Edits to a nanobody against a stress-response A/B barrel protein

An arginine on a β-strand is the most distinctive residue of this site, offering a binder both a charged side chain and a stretch of backbone for hydrogen bonding. It belongs to a stress-response A/B barrel domain-containing protein from Eubacteriales, and much of the remaining site is helical. The binder is a nanobody (VHH) of 123 residues. All structures and binding outcomes here are computational estimates, and none has been measured.

Target sequence: MVKHIVFWNVRNDDQKKHNMEEMKKRLTALVGKVDGLISAEVGFNFNEKGYDLALYSIFKDKASLDGYQVHPDHLKVKEFVHSVITDRAVVDFEF

Starting nanobody: ELQLVESGGGLVQAGGSLTVSCAASGFLDEDTYMGWSRQAPGKERELVAAIAYSGVANYADTVKGRFTISRDNAKNTLYLQMNSLKPEDTAMYYCAAIVPVRNGITSLDYFYWGQGTQVTVSG

Residues are numbered sequentially along each chain, without an antibody numbering scheme. In the starting design, the binder's Y33 in CDR1 and A50 and N58 in CDR2 gather around target V70, while framework residue L47 rests on target P72 and L75. CDR3 reaches from target K78, E79 and H82 to the strand carrying D87 and the arginine, R88. Each variant is made from, and compared with, the best design up to that point, called the baseline.

With S54->N in CDR2, the predicted binding outlook is strongly positive. The serine makes a hydrogen bond to target D66, whereas the asparagine has no lasting contact with the target. Over in CDR3, the binder's T106 gains a hydrogen bond to target D87 and packs against R88. The benefit may come from a shift in how the nanobody sits, since the local contacts do not explain it. N54 is carried forward in the new baseline.

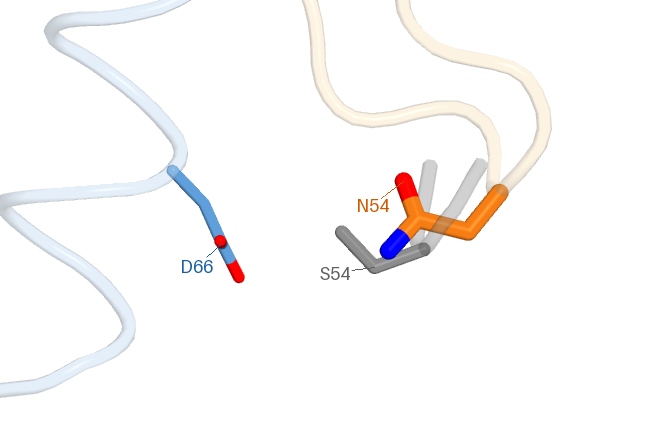
S54->N beside target D66, with the old side chain in gray, the new one in orange and the target's residues in blue. Only one of the repeated predictions is pictured each time, with dashes for its possible hydrogen bonds; the text counts only contacts that most of the models share.

The modelled interface with Y59->W, also in CDR2, is about as good as that of the baseline. Tyrosine and tryptophan both only graze target P72, so the larger ring appears to find no more surface to cover. The edit is not kept.

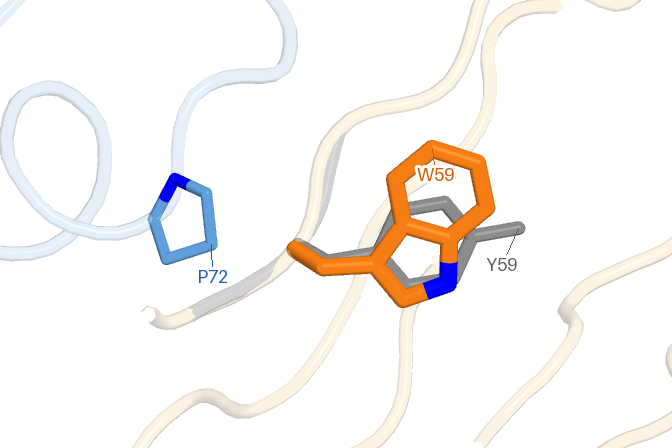
Y59->W shown with target P72.

Adding L108->T and D109->Q to CDR3 is expected to make binding much weaker. The leucine lies against target I85 and D87, but the smaller, more polar threonine holds no consistent contact. Glutamine trades the aspartate's salt bridge with target K78 for a hydrogen bond and loses its packing on K78 and H82, though the backbone hydrogen bond to H82 survives. The binder's T106 also lets go of target D87 and R88. The loop seems to loosen broadly, and this variant alone cannot divide the cost between the edits.

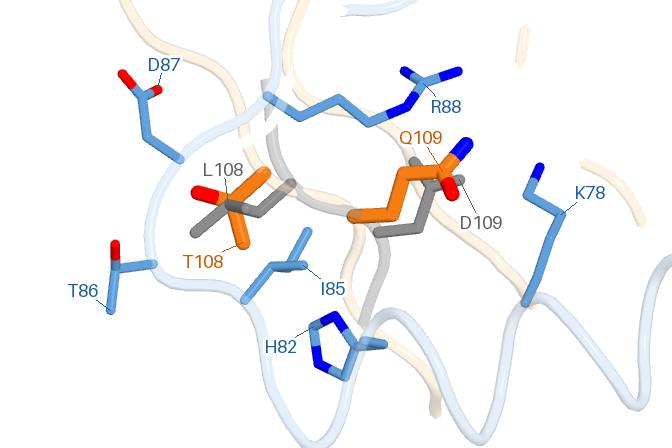
L108->T and D109->Q among target K78, H82, I85, D87 and R88.

Given N58->T in CDR2 and I105->L in CDR3, the nanobody is predicted to bind far worse. In the baseline, N58 hydrogen-bonds to the backbone of target G67 and leans on V70 and H71, while I105 only brushes target A89. The variant cannot be placed reliably on the target, so there are no new contacts to interpret and neither edit can be singled out.

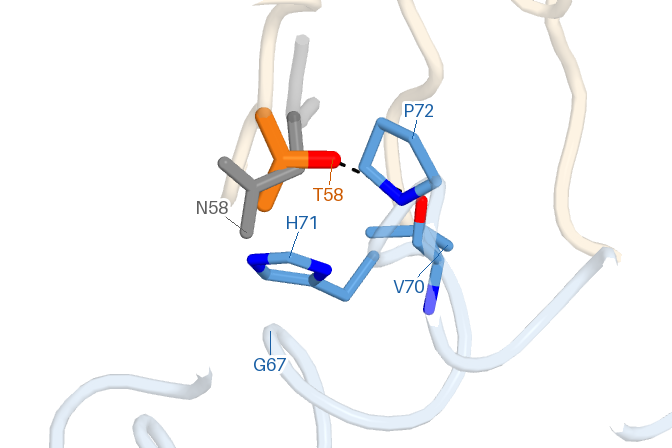
N58->T shown with target G67, V70, H71 and P72.

For V56->Y in CDR2, the computed outlook is strongly negative. Valine sits against target D66, and tyrosine keeps that contact while extending to G67. Reaching more of the target does not help here. The contacts leave the loss unexplained, although a bulky ring may be hard to accommodate so close to the helix.

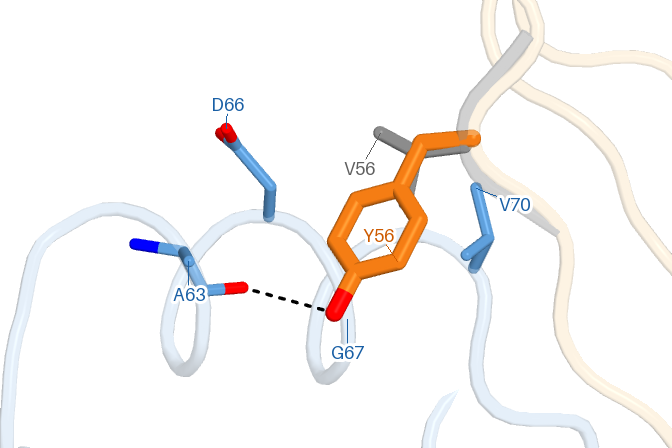
V56->Y beside target A63, D66, G67 and V70.

The CDR2 pair A57->R and Y59->S gives a predicted interface roughly equal to the baseline's. Before and after, position 57 scarcely meets target V70 and position 59 scarcely meets target P72. Both seem peripheral enough to absorb large changes in size or charge. The baseline stays as it is.

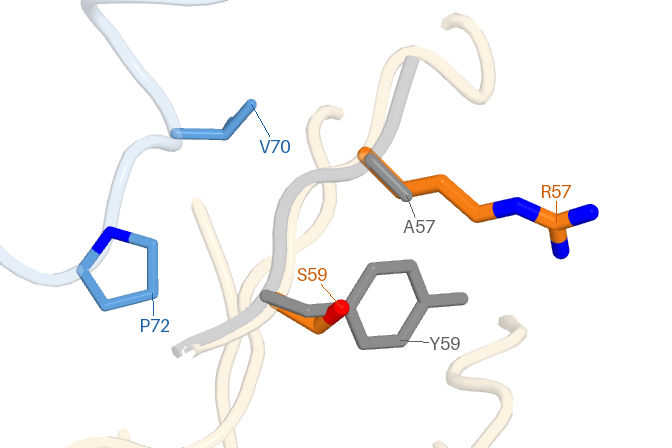
A57->R and Y59->S shown with target V70 and P72.

Introducing S107->T and L108->F into CDR3 is expected to weaken binding. Threonine preserves the serine's backbone pairing with target R88 and its additional hydrogen bond to that residue. Phenylalanine keeps the leucine's contacts with target I85 and D87 and adds T86, but the binder's T106 no longer packs against target R88. The extra bulk may alter the fit along the strand, though either edit could be responsible.

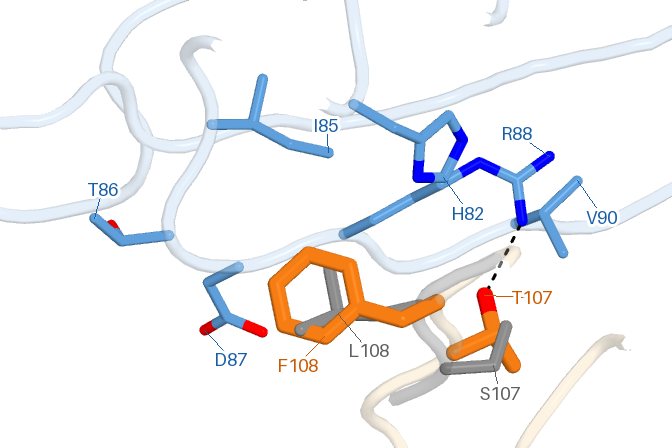
S107->T and L108->F next to target I85, T86, D87 and R88.

If the binder is given Y59->R, it is predicted to bind much as before. Arginine stays at the fringe of target P72, as tyrosine does. The neighbouring binder residue A60 settles against that proline, with no evident benefit, and the edit is set aside.

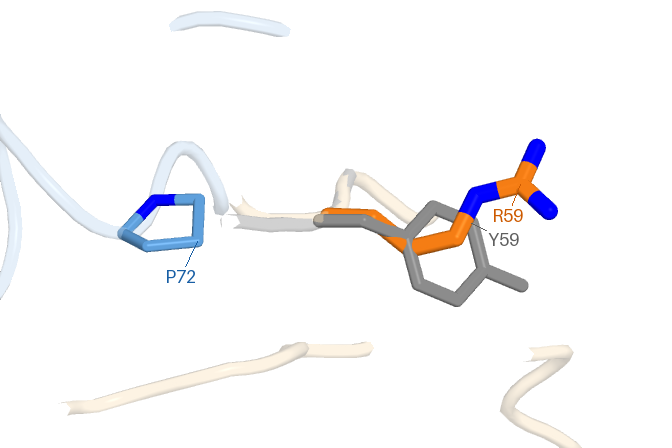
Y59->R shown with target P72.

The predicted outlook for L108->Y on its own is strongly negative. Tyrosine retains the contact with target I85 but exchanges D87 for H82, and the binder's T106 loses its packing against target R88. Here the cost can be assigned to position 108. A plausible reading is that leucine suits the surface beside the strand, whereas the longer, rigid side chain is displaced toward the helix.

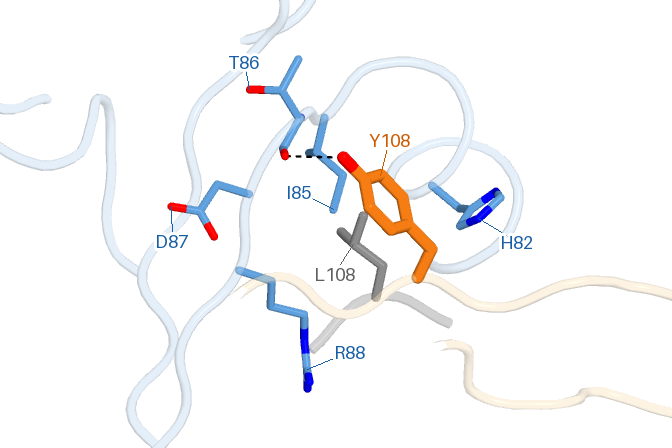
L108->Y among target H82, I85, T86, D87 and R88.

With A52->V in CDR2 and S107->R in CDR3, the computed interface is far worse than that of the baseline. The alanine makes only glancing contact with target V70, while the serine pairs with the backbone of target R88. No dependable arrangement of the complex emerges for this variant. Both edits add bulk, which may obstruct docking, but their effects cannot be separated here.

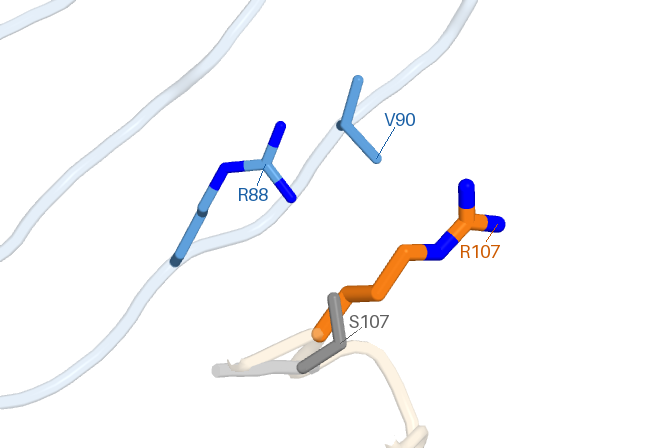
S107->R shown with target R88 and V90.

Adding N58->G should make little difference to predicted binding. Glycine gives up the hydrogen bond to target G67 and the packing on V70 and H71, leaving only faint contact with V70 and P72. The binder's A60 meanwhile comes to rest on target P72, perhaps in compensation. The asparagine's contacts thus look dispensable, and their loss alone is unlikely to explain the result for N58->T with I105->L. The baseline keeps N58.

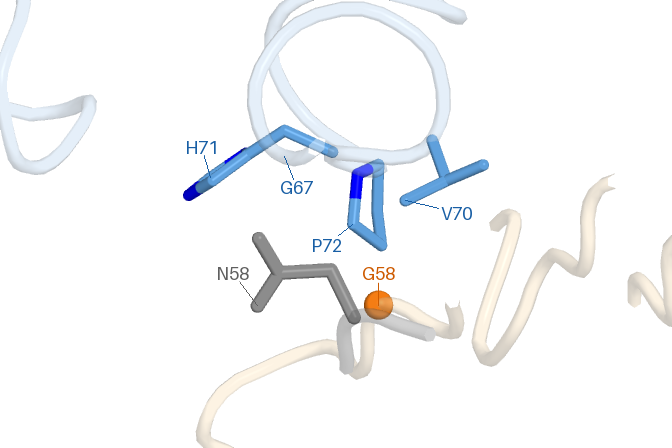
N58->G beside target G67, V70, H71 and P72.

A binder carrying Y59->W and S107->R is predicted to bind worse. Position 59 still only skims target P72, but arginine at 107 loses the serine's hydrogen bonds to target R88 and finds no stable partner. The binder's T106 also slips off R88, although its F111 gains packing on target H82. Since Y59->W alone is about neutral, S107->R is the likelier cause. A long, positive side chain facing the target's own arginine could well prevent the backbones from pairing.

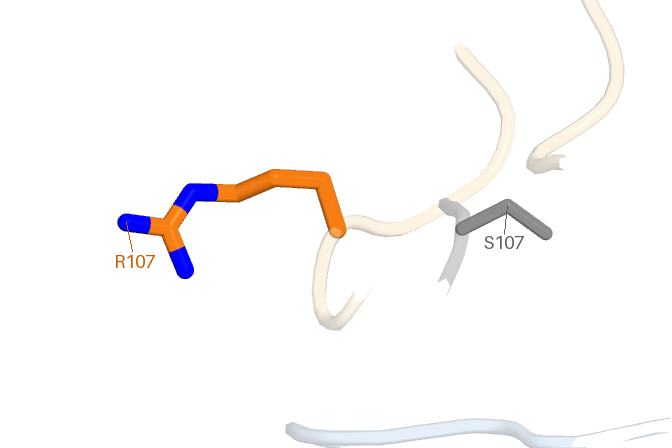
S107->R with the old binder laid onto the new pose, where no target residue is near enough to be drawn.

For A50->M in CDR2, the modelled binding outlook is strongly negative. The alanine's methyl group lies directly against target V70, and with methionine the nanobody has no trustworthy position on the target. The likely explanation, which no new contacts are available to confirm, is that there is too little room for a long side chain.

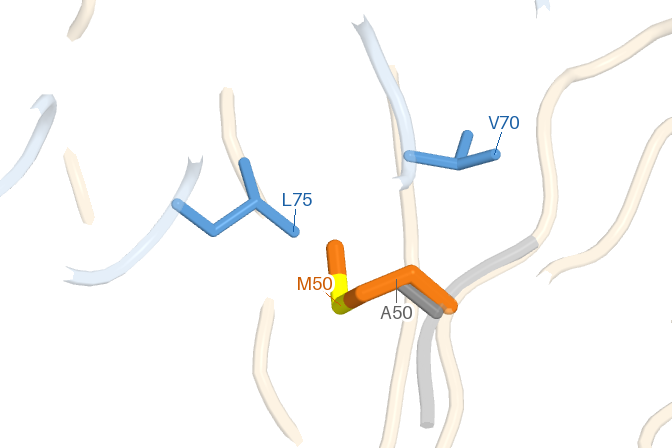
A50->M shown with target V70 and L75.

Combining D31->N in CDR1 with N58->G leaves the predicted interface about level with the baseline's. Neither residue at 31 engages the target consistently. Glycine at 58 again sheds the asparagine's contacts as the binder's A60 meets target P72. The binder's T106 loses its packing against target R88 too, which suggests that this contact is not decisive by itself. Neither edit is retained.

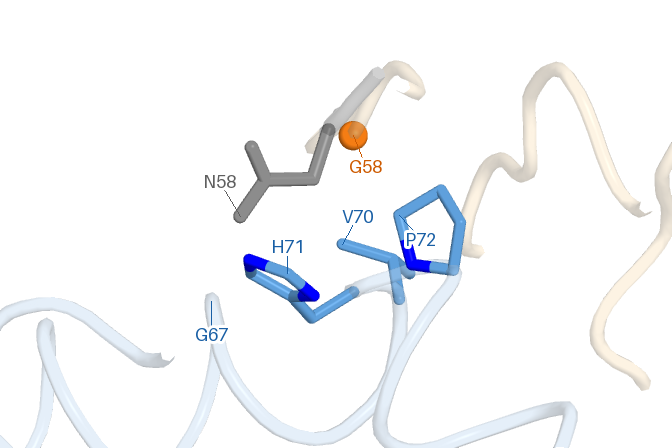
N58->G shown with target G67, V70, H71 and P72.

Adding Y33->I to CDR1 is expected to make binding tighter. Tyrosine covers target Q69 and V70, whereas isoleucine rests on V70 alone. A compact aliphatic side chain may match that valine better than a broad phenol ring does, although the contacts show only the loss of Q69. I33 joins N54 in the baseline.

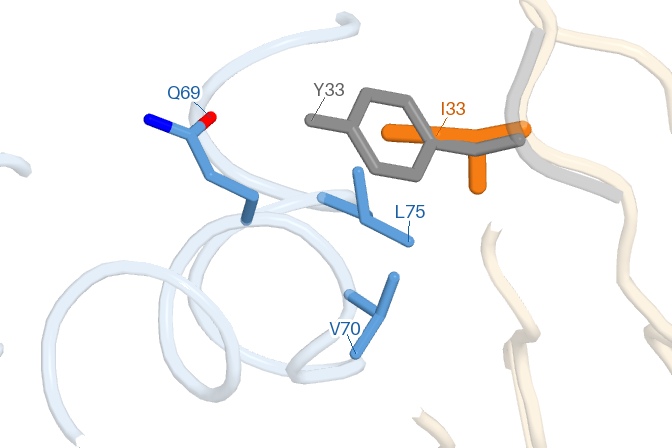
Y33->I beside target Q69, V70 and L75.

If the binder is given P100->T and T106->S in CDR3, it is predicted to bind better. Position 100 has no persistent target contact in either form. Serine at 106 keeps the hydrogen bond to target D87 without the threonine's packing on D87 and R88, and the binder's I33 now reaches target Q69. Releasing the proline's backbone constraint or removing a methyl group beside the strand might let the loop settle more comfortably, but neither edit is tested alone. Both pass into the baseline.

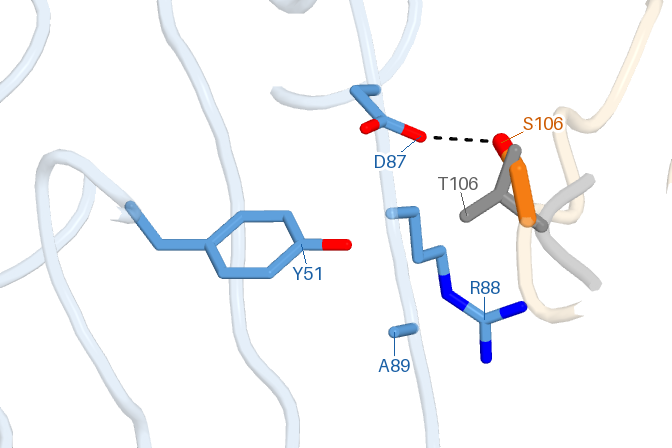
T106->S among target Y51, D87, R88 and A89.

The computed outlook for D109->Q alone is about neutral. The salt bridge to target K78 disappears, but glutamine hydrogen-bonds to and packs against both K78 and H82, and the backbone hydrogen bond to H82 remains. These contacts appear to make up for the missing charge. The result points to L108->T as the more damaging half of the earlier pair, with the caution that the baseline has since changed. D109 stays.

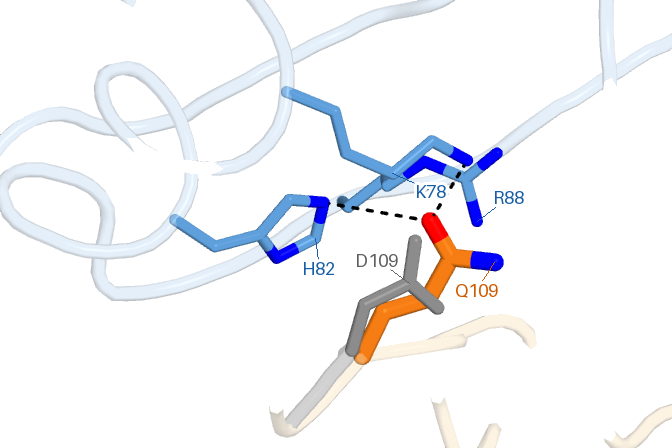
D109->Q shown with target K78, H82 and R88.

With S106->R and L108->I, the predicted interface is worse than that of the baseline. Arginine replaces the serine's hydrogen bond to target D87 with a salt bridge and packing. Isoleucine still touches target T86 and D87 but loses the leucine's contact with I85. The lost hydrophobic contact may outweigh the new charge pair, or the arginine may itself be too large; the variant does not distinguish these possibilities.

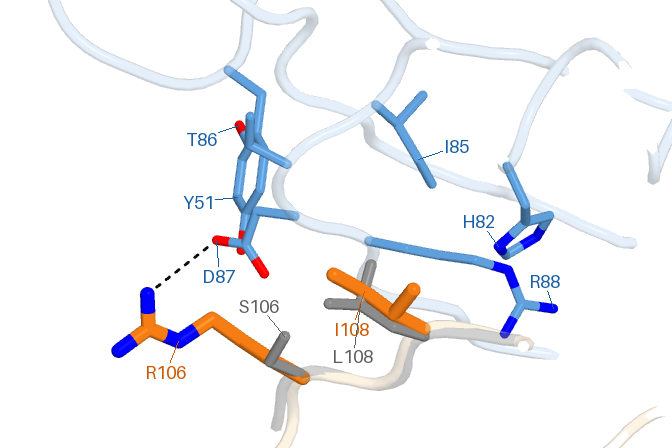
S106->R and L108->I next to target I85, T86, D87 and R88.

The best design overall carries Y33->I, S54->N, P100->T and T106->S. Its predicted binding ranks far above that of the start, and its interface is modelled with confidence.

Final nanobody: ELQLVESGGGLVQAGGSLTVSCAASGFLDEDTIMGWSRQAPGKERELVAAIAYNGVANYADTVKGRFTISRDNAKNTLYLQMNSLKPEDTAMYYCAAIVTVRNGISSLDYFYWGQGTQVTVSG

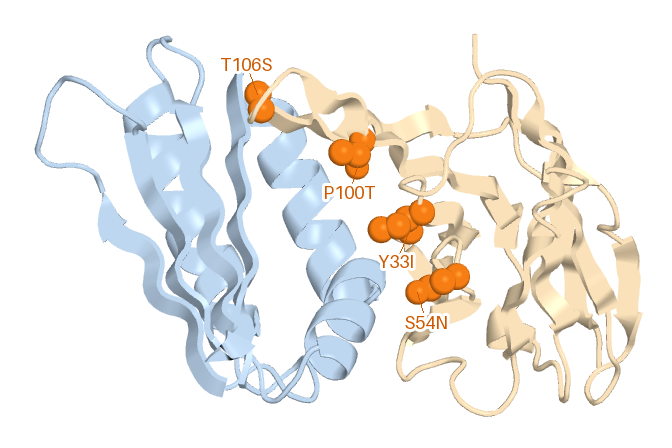
The whole final complex, with the target in pale blue, the binder in pale orange and the side chains that differ from the start as orange spheres.

The predictions favor a binder that holds both the helical surface around target V70 and the strand around target R88. On the helical side, they prefer compact nonpolar residues: isoleucine at binder position 33, alanine at 50 and valine at 56. Asparagine is strongly preferred to serine at 54, despite making no lasting contact. In the final model, the binder's L47 and I98 cover target L75, its E44 forms a salt bridge with target K76, and its Y110 and F111 lie against target H82, though no variant tests these positions.

Along the strand, the predictions favor a small hydrogen-bonding residue at binder position 106 facing target D87, with serine there accompanied by threonine at 100. They also favor serine at 107, paired with the backbone of target R88, and leucine at 108, against target I85. Position 109 accepts either aspartate or glutamine as a polar partner for target K78 and H82. Binder positions 31, 57 and 59 tolerate the edits tried without gain, as 58 does glycine. The changes to avoid are added bulk at 50 or 56, arginine at 107, threonine at 58 combined with leucine at 105, and replacement of L108, since every variant that alters this leucine is predicted to bind worse.